# Recognition of a NUDIX hydrolase by a minibinder

The target is a NUDIX hydrolase, a member of an enzyme family known for cleaving nucleoside diphosphate derivatives. Its site comprises an exposed β-strand edge, the adjoining sheet face, and nearby loops and helices.

Target sequence: MGASLDIVSRGPGIRTLPKRTHVQYAALCYRVRDGKVQILLITSRGRRRWTLPKGWPMQGRSPAKAAAREAWEEAGVKGLVDELCVGGYSYQKRSSNRPHMALVYPLEVVELDKKFPERRERKQRWVSPKRAAEMVDHPELAKLLLGFRPFSRKH

Starting binder, 69 residues: DNDEMSFMFDPGASVAEQIEQTKGVIAFIENQLEARKGDKKKAKTRKILRVLLGIMQDYLKYFEADLAQ

The predicted pose of the binder on its target:
Amino acid sequence: MGASLDIVSRGPGIRTLPKRTHVQYAALCYRVRDGKVQILLITSRGRRRWTLPKGWPMQGRSPAKAAAREAWEEAGVKGLVDELCVGGYSYQKRSSNRPHMALVYPLEVVELDKKFPERRERKQRWVSPKRAAEMVDHPELAKLLLGFRPFSRKH
Amino acid sequence: DNDEMSFMFDPGASVAEQIEQTKGVIAFIENQLEARKGDKKKAKTRKILRVLLGIMQDYLKYFEADLAQ
């Protein structure tokens, strides 16, 4: 039984994918501190490579809400996720030659939980967009991080 | 290198701008599918692109309905 998670979002609402997809949903967790954008990166479990929280589609959740759930599970993040993605990028999993795509959903961080499912398995760092682009292994993800510009909009 | 791609939206865009950006991404995905038409080595990439196309088409329907209100 999981904790009750308040997922707050704005934008188009739930979009469900077919069962068998080759697309994951990633959360670009960000905050603004002293007028500067910071992005949260986490390490992958096995090879401890810097990346975004991400996971597969979840039944009953929009892609954005699935990304937000992964951000909480993997990094303890709670915040405001946008239902419109900031973009997508291709990547290839190291354990297979299969191409994958990730859709990236911006999540403005409001709170960081001290206890969350993967707190003992992953490291995390807050870095500038430029530094984030330098730290990730995947060049298409790096391009997306480098170009990221958050804007808050109310509906 | 061979299937490297990415695309970006402006997250601060108005609904009307979101419609135009979504149409642009749809056109981009359609061009990527056409470029890979008939290439057996690209079958999995085409499958992924068709999934992404469906997602973008759903976004377009949502934004168009929202604008019409």

The binder lays a short strand along target residues V86 to S90 and rests its second helix across the sheet. All structures and outcomes here are computed, with effects on binding assessed by scoring predicted complexes rather than by measurement. Each candidate carries mutations in the binder and is compared with the incumbent, the best design so far.

## 1. Positions 9 and 58

Mutating F to Y at position 9 and D to P at position 58 lowers predicted affinity. Binder F9 originally lies against target L84, C85 and V86, while binder D58 grazes target R15. The candidate has no reliable pose. Proline may disrupt the second helix, but its effect cannot be separated from the tyrosine's.

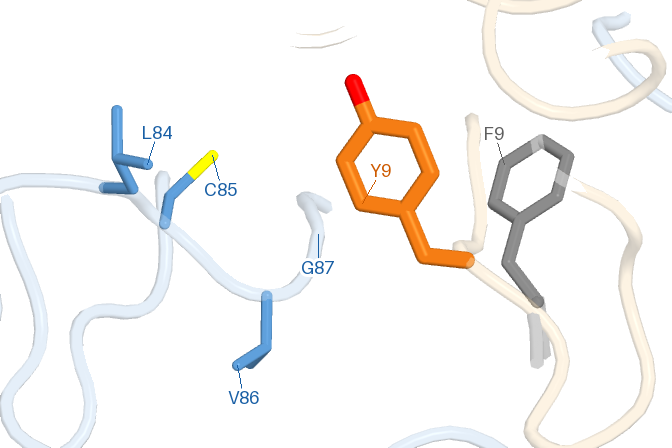
F to Y at position 9, with the old side chain gray, the new one orange and target L84, C85, V86 and G87 blue. The close-ups each come from a single predicted structure, whose polar contacts are dashed; some don't hold up in repeat predictions, and the text doesn't count them.

## 2. Positions 5 and 12

With M to Q at position 5 and G to S at position 12, the candidate scores below the incumbent. Binder M5 pairs with target S90 and covers target M101; binder G12 only brushes target F151. Glutamine may suit the M101 contact poorly, though the modelled complex is too uncertain to tell.

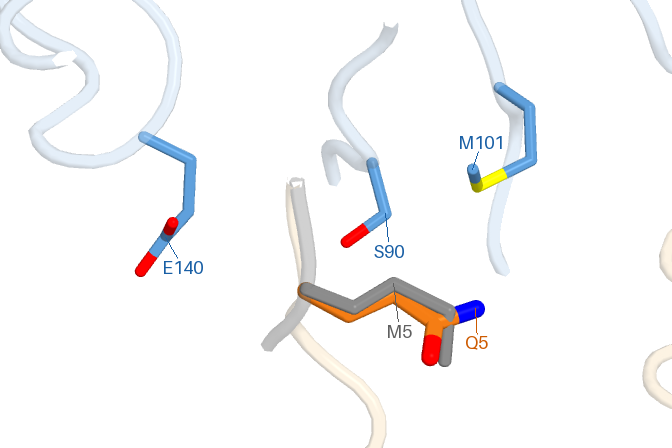
M to Q at position 5, with target S90, M101 and E140.

## 3. Positions 62 and 66

Y to L at position 62 and D to K at position 66 give much higher predicted affinity, and both are carried forward. Binder residue 62 trades target G11 for I14 while keeping P12, and binder I55 and Y59 gain contacts with target I14 and C85, respectively. Residue 66 has no steady partner before or after. Better hydrophobic packing is a plausible cause, although the charge reversal may contribute.

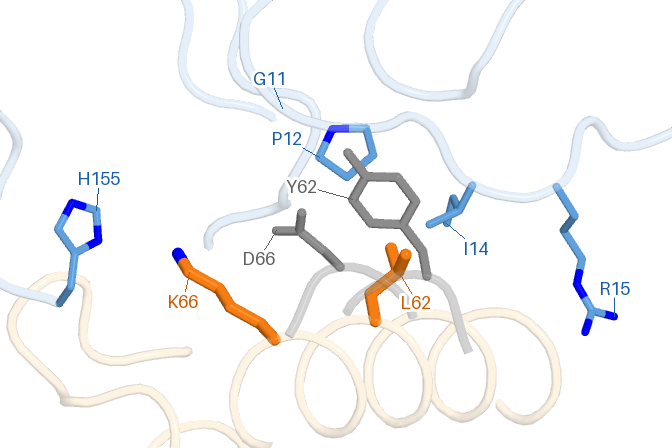
Y to L at position 62 and D to K at position 66, with target G11, P12 and I14.

## 4. Positions 5 and 54

Predicted affinity is lower after M to L at position 5 and G to D at position 54. Leucine keeps the backbone pairing with target S90 but loses the contact with target M101. Aspartate gives up glycine's backbone hydrogen bond to target R15, and binder S6 loses one to target E140. Any of these losses could matter.

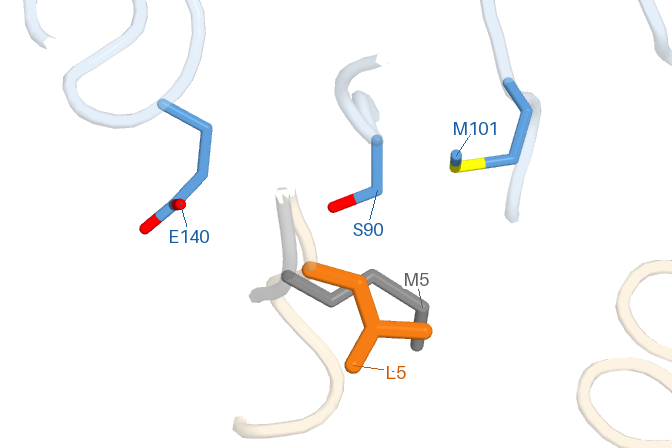
M to L at position 5, with target S90, M101 and E140.

## 5. Positions 11 and 59

A candidate with P to I at position 11 and Y to E at position 59 scores far below the incumbent. Binder P11 makes little contact, but Y59 nestles against target I14, L84 and C85 and hydrogen-bonds to target Y105 and the E83 and C85 backbone. No dependable pose emerges, perhaps because glutamate puts a charge where the ring was packed.

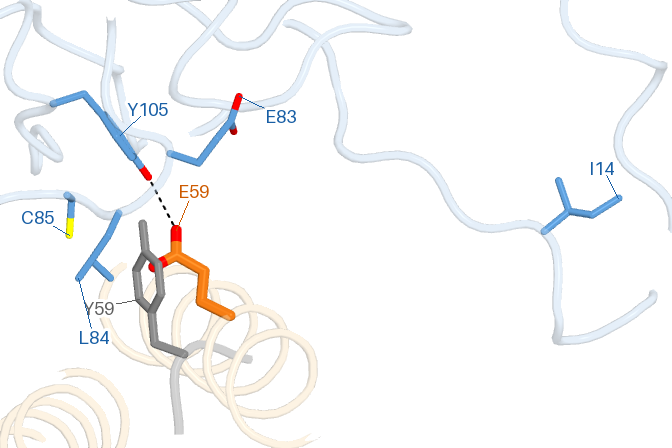
Y to E at position 59, with target I14, E83, L84, C85 and Y105.

## 6. Positions 8 and 39

M to Q at position 8 and D to N at position 39 leave predicted affinity about unchanged, so the incumbent stays. Binder M8 rests on target L144 and G147. Glutamine keeps the L144 contact and hydrogen-bonds to the target K143 backbone, apparently an even trade. Binder residue 39 makes no lasting contact in either form.

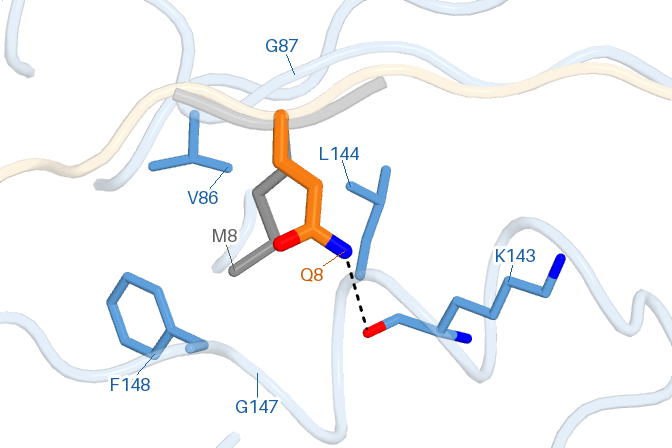
M to Q at position 8, with target K143, L144 and G147.

## 7. Positions 59 and 62

Combining Y to T at position 59 with L to F at position 62 lowers predicted affinity. Threonine loses the tyrosine's hydrogen bonds and scarcely reaches target I14. Phenylalanine skims target G11, whereas leucine sat against P12 and I14. The binder shifts, suggesting that this end of the helix has lost its anchorage.

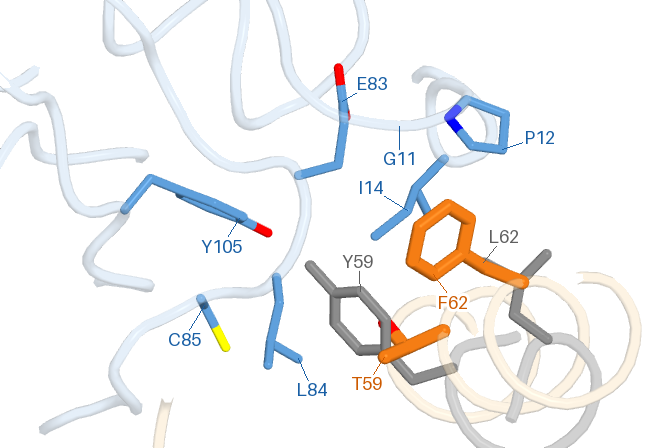
Y to T at position 59 and L to F at position 62, with target G11, P12, I14, C85 and Y105.

## 8. Positions 8 and 48

M to N at position 8 and I to K at position 48 put the candidate far below the incumbent. No trustworthy pose shows what replaces the methionine's contacts with target L144 and G147, or the isoleucine's with target H22, P99 and M101. Asparagine may be too short for the first patch, or lysine's charge unwelcome in the second.

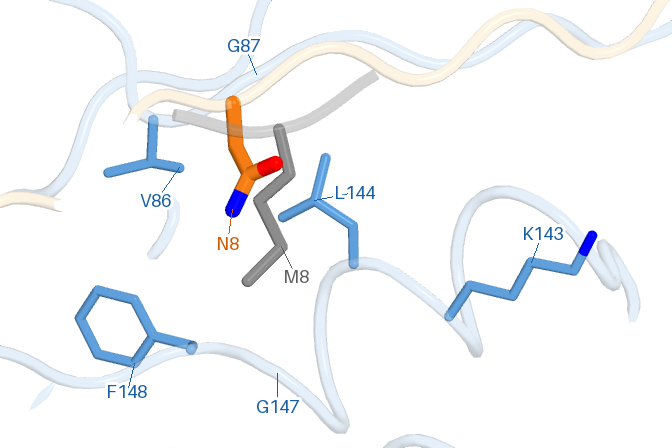
M to N at position 8, laid onto the incumbent's pose, with target K143, L144 and G147.

## 9. Positions 4 and 52

Predicted affinity is much higher with E to N at position 4 and L to I at position 52, making this the incumbent. Asparagine still touches target E140 but removes a close pairing of negative charges. Binder residue 52 exchanges target M101 for V23 and keeps L103, while binder P11 gains target F151. Relief of repulsion is an attractive explanation, but neither mutation is tested alone.

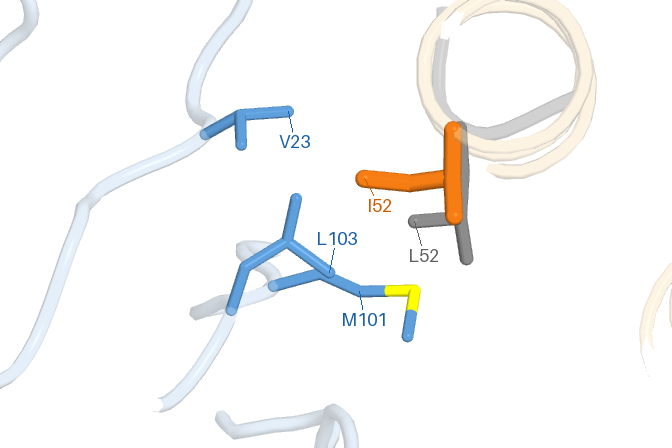
L to I at position 52, with target V23, M101 and L103.

## 10. Positions 9 and 49

The candidate bearing F to Y at position 9 and L to F at position 49 scores below the incumbent. Tyrosine preserves the contacts with target L84 to V86, and binder F49 settles on target M101, which leucine only grazed. However, binder G54, I55 and D58 all lose interactions with target R15, which may outweigh the added packing.

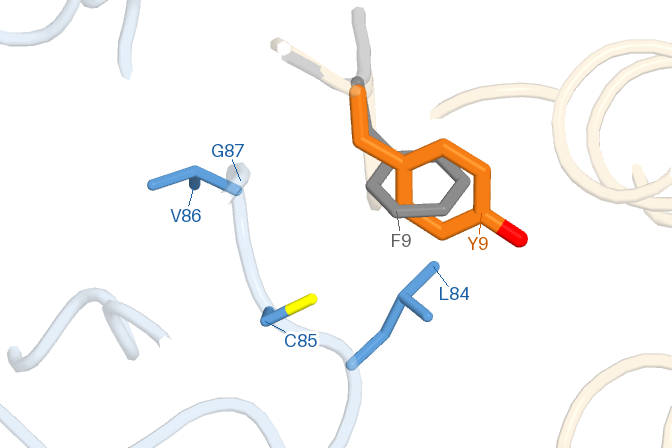
F to Y at position 9, with target L84, C85 and V86.

## 11. Positions 3 and 7

D to L at position 3 and F to Q at position 7 give much lower predicted affinity. In the incumbent, D3 has a backbone hydrogen bond to target S90, and F7 covers target G87 and G88. Glycines leave a flat surface suited to a ring, so losing phenylalanine may be costly, though the candidate cannot be placed reliably.

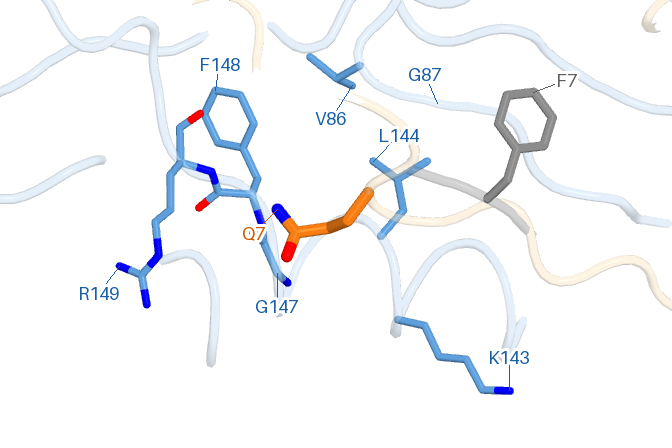
F to Q at position 7, laid onto the incumbent's pose, with target V86, G87 and L144.

## 12. Positions 51 and 55

With V to K at position 51 and I to E at position 55, the design scores far below the incumbent. The valine contacts target L17 and V23, and the isoleucine target R15, L17 and L103. The new pose is uncertain, but burying charges on this largely hydrophobic surface probably carries a desolvation penalty.

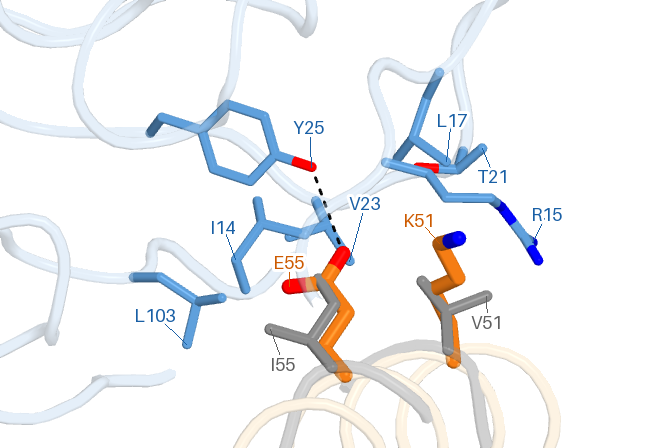
V to K at position 51 and I to E at position 55, with target R15, L17, V23 and L103.

## 13. Positions 9 and 52

Mutating F to M at position 9 and I to Y at position 52 lowers predicted affinity. Methionine keeps target C85 and V86 but loses L84. Tyrosine leaves target V23 and L103 to lie on M101 and hydrogen-bond to the S90 backbone, while binder M5 loses target M101. The cost could come from either mutation.

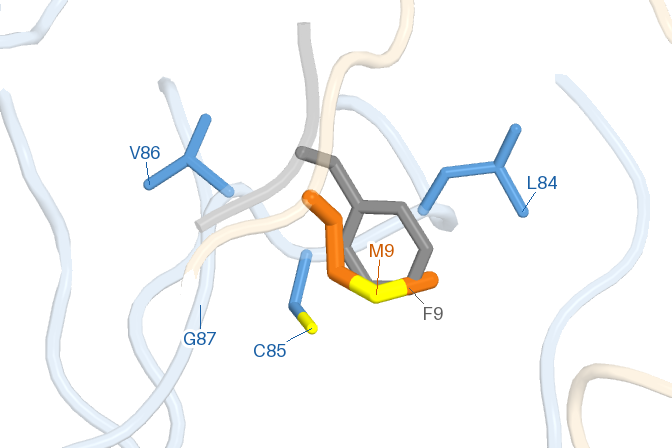
F to M at position 9, with target L84, C85 and V86.

## 14. Positions 48 and 59

Predicted affinity is far lower after I to T at position 48 and Y to W at position 59. Isoleucine spans target H22 and P99 to M101, whereas threonine hardly reaches P99. Tryptophan lies against target I14, C85 and Y105 but makes none of the tyrosine's hydrogen bonds. The helix appears to lose grip at both sites.

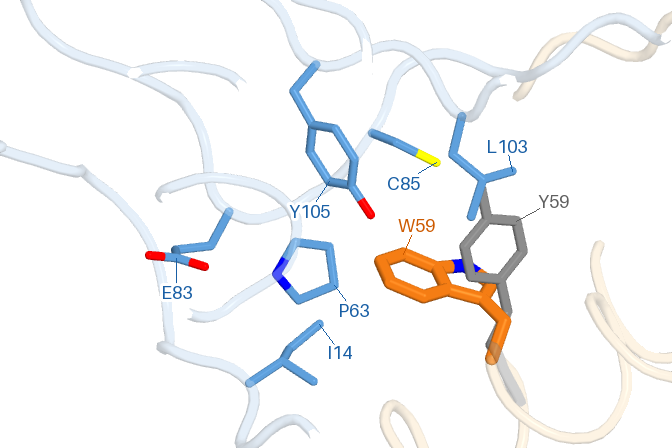
Y to W at position 59, the old binder laid onto the new pose, with target I14, E83, C85 and Y105.

## 15. Positions 3 and 48

With D to F at position 3 and I to Q at position 48, the candidate scores above the incumbent and replaces it. Phenylalanine loses the backbone hydrogen bond to target S90, and glutamine retains only target P99, so these contacts do not explain the gain. The pose shifts, however, and binder N4 forms potentially helpful hydrogen bonds with target S90 and Q92.

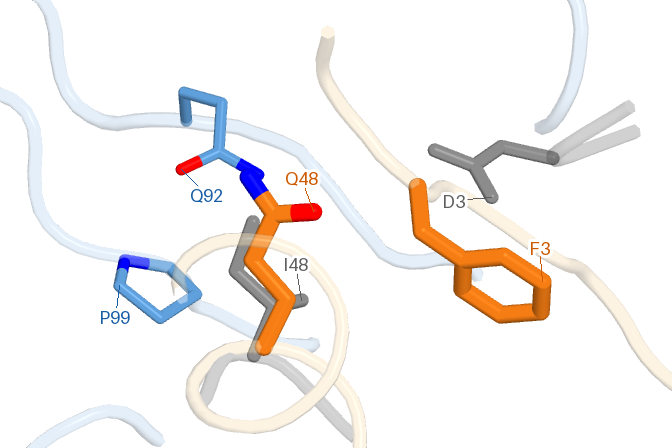
D to F at position 3 and I to Q at position 48, the old binder laid onto the new pose, with target Q92 and P99.

## 16. Positions 52 and 63

I to Y at position 52 and F to L at position 63 yield higher predicted affinity, and both are kept. In the shifted pose, isoleucine already touches target S90 and M101; tyrosine adds target P99 and a hydrogen bond to target Q92, as binder N4 loses its bonds to S90 and Q92. Leucine loosens the contact with target L84, which binder Q18 now meets. The contrast with candidate 13 may reflect the new pose or the different accompanying mutation.

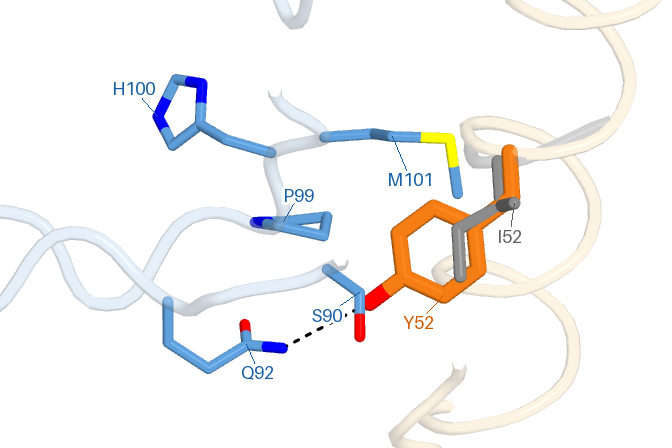
I to Y at position 52, with target S90, Q92, P99 and M101.

## What the predictions favor

Candidate 16 is the best design overall, with a confidently modelled interface and predicted affinity far above the start. It accumulates the mutations of candidates 3, 9, 15 and 16, with tyrosine superseding isoleucine at position 52.

Final sequence: DNFNMSFMFDPGASVAEQIEQTKGVIAFIENQLEARKGDKKKAKTRKQLRVYLGIMQDYLKLLEAKLAQ

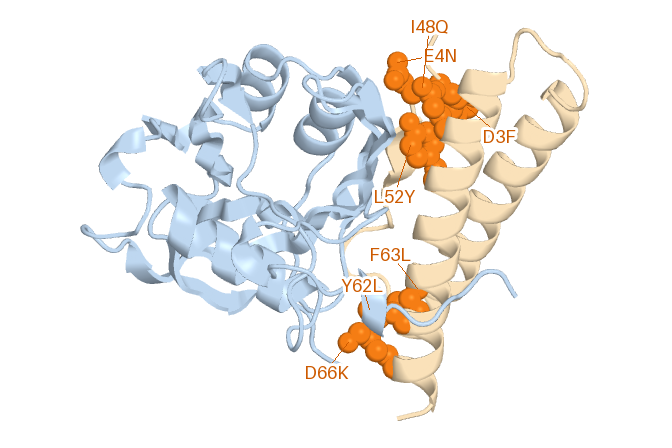
The final complex, with the target pale blue, the binder pale orange and side chains that differ from the start as orange spheres.

Because the mutations come in pairs, preferences at single positions are inferences. The predictions favor a binder whose M5, F7 and F9 pair through their backbones with target S90, G88 and V86 while their hydrophobic side chains cover the sheet. Binder position 4 appears better neutral than acidic beside target E140, and position 8 accepts methionine or glutamine against target L144.

On the binder's second helix, they favor hydrophobic residues at 51 and 55, leucine at 62, and a tyrosine at 59 that both packs and hydrogen-bonds. The final pose also accommodates glutamine at 48, tyrosine at 52 reaching target Q92, and lysine at 66 in a salt bridge with target E83. They argue against charges at 48, 51 and 55, proline within this helix, and replacing binder M5, F7, F9 or Y59.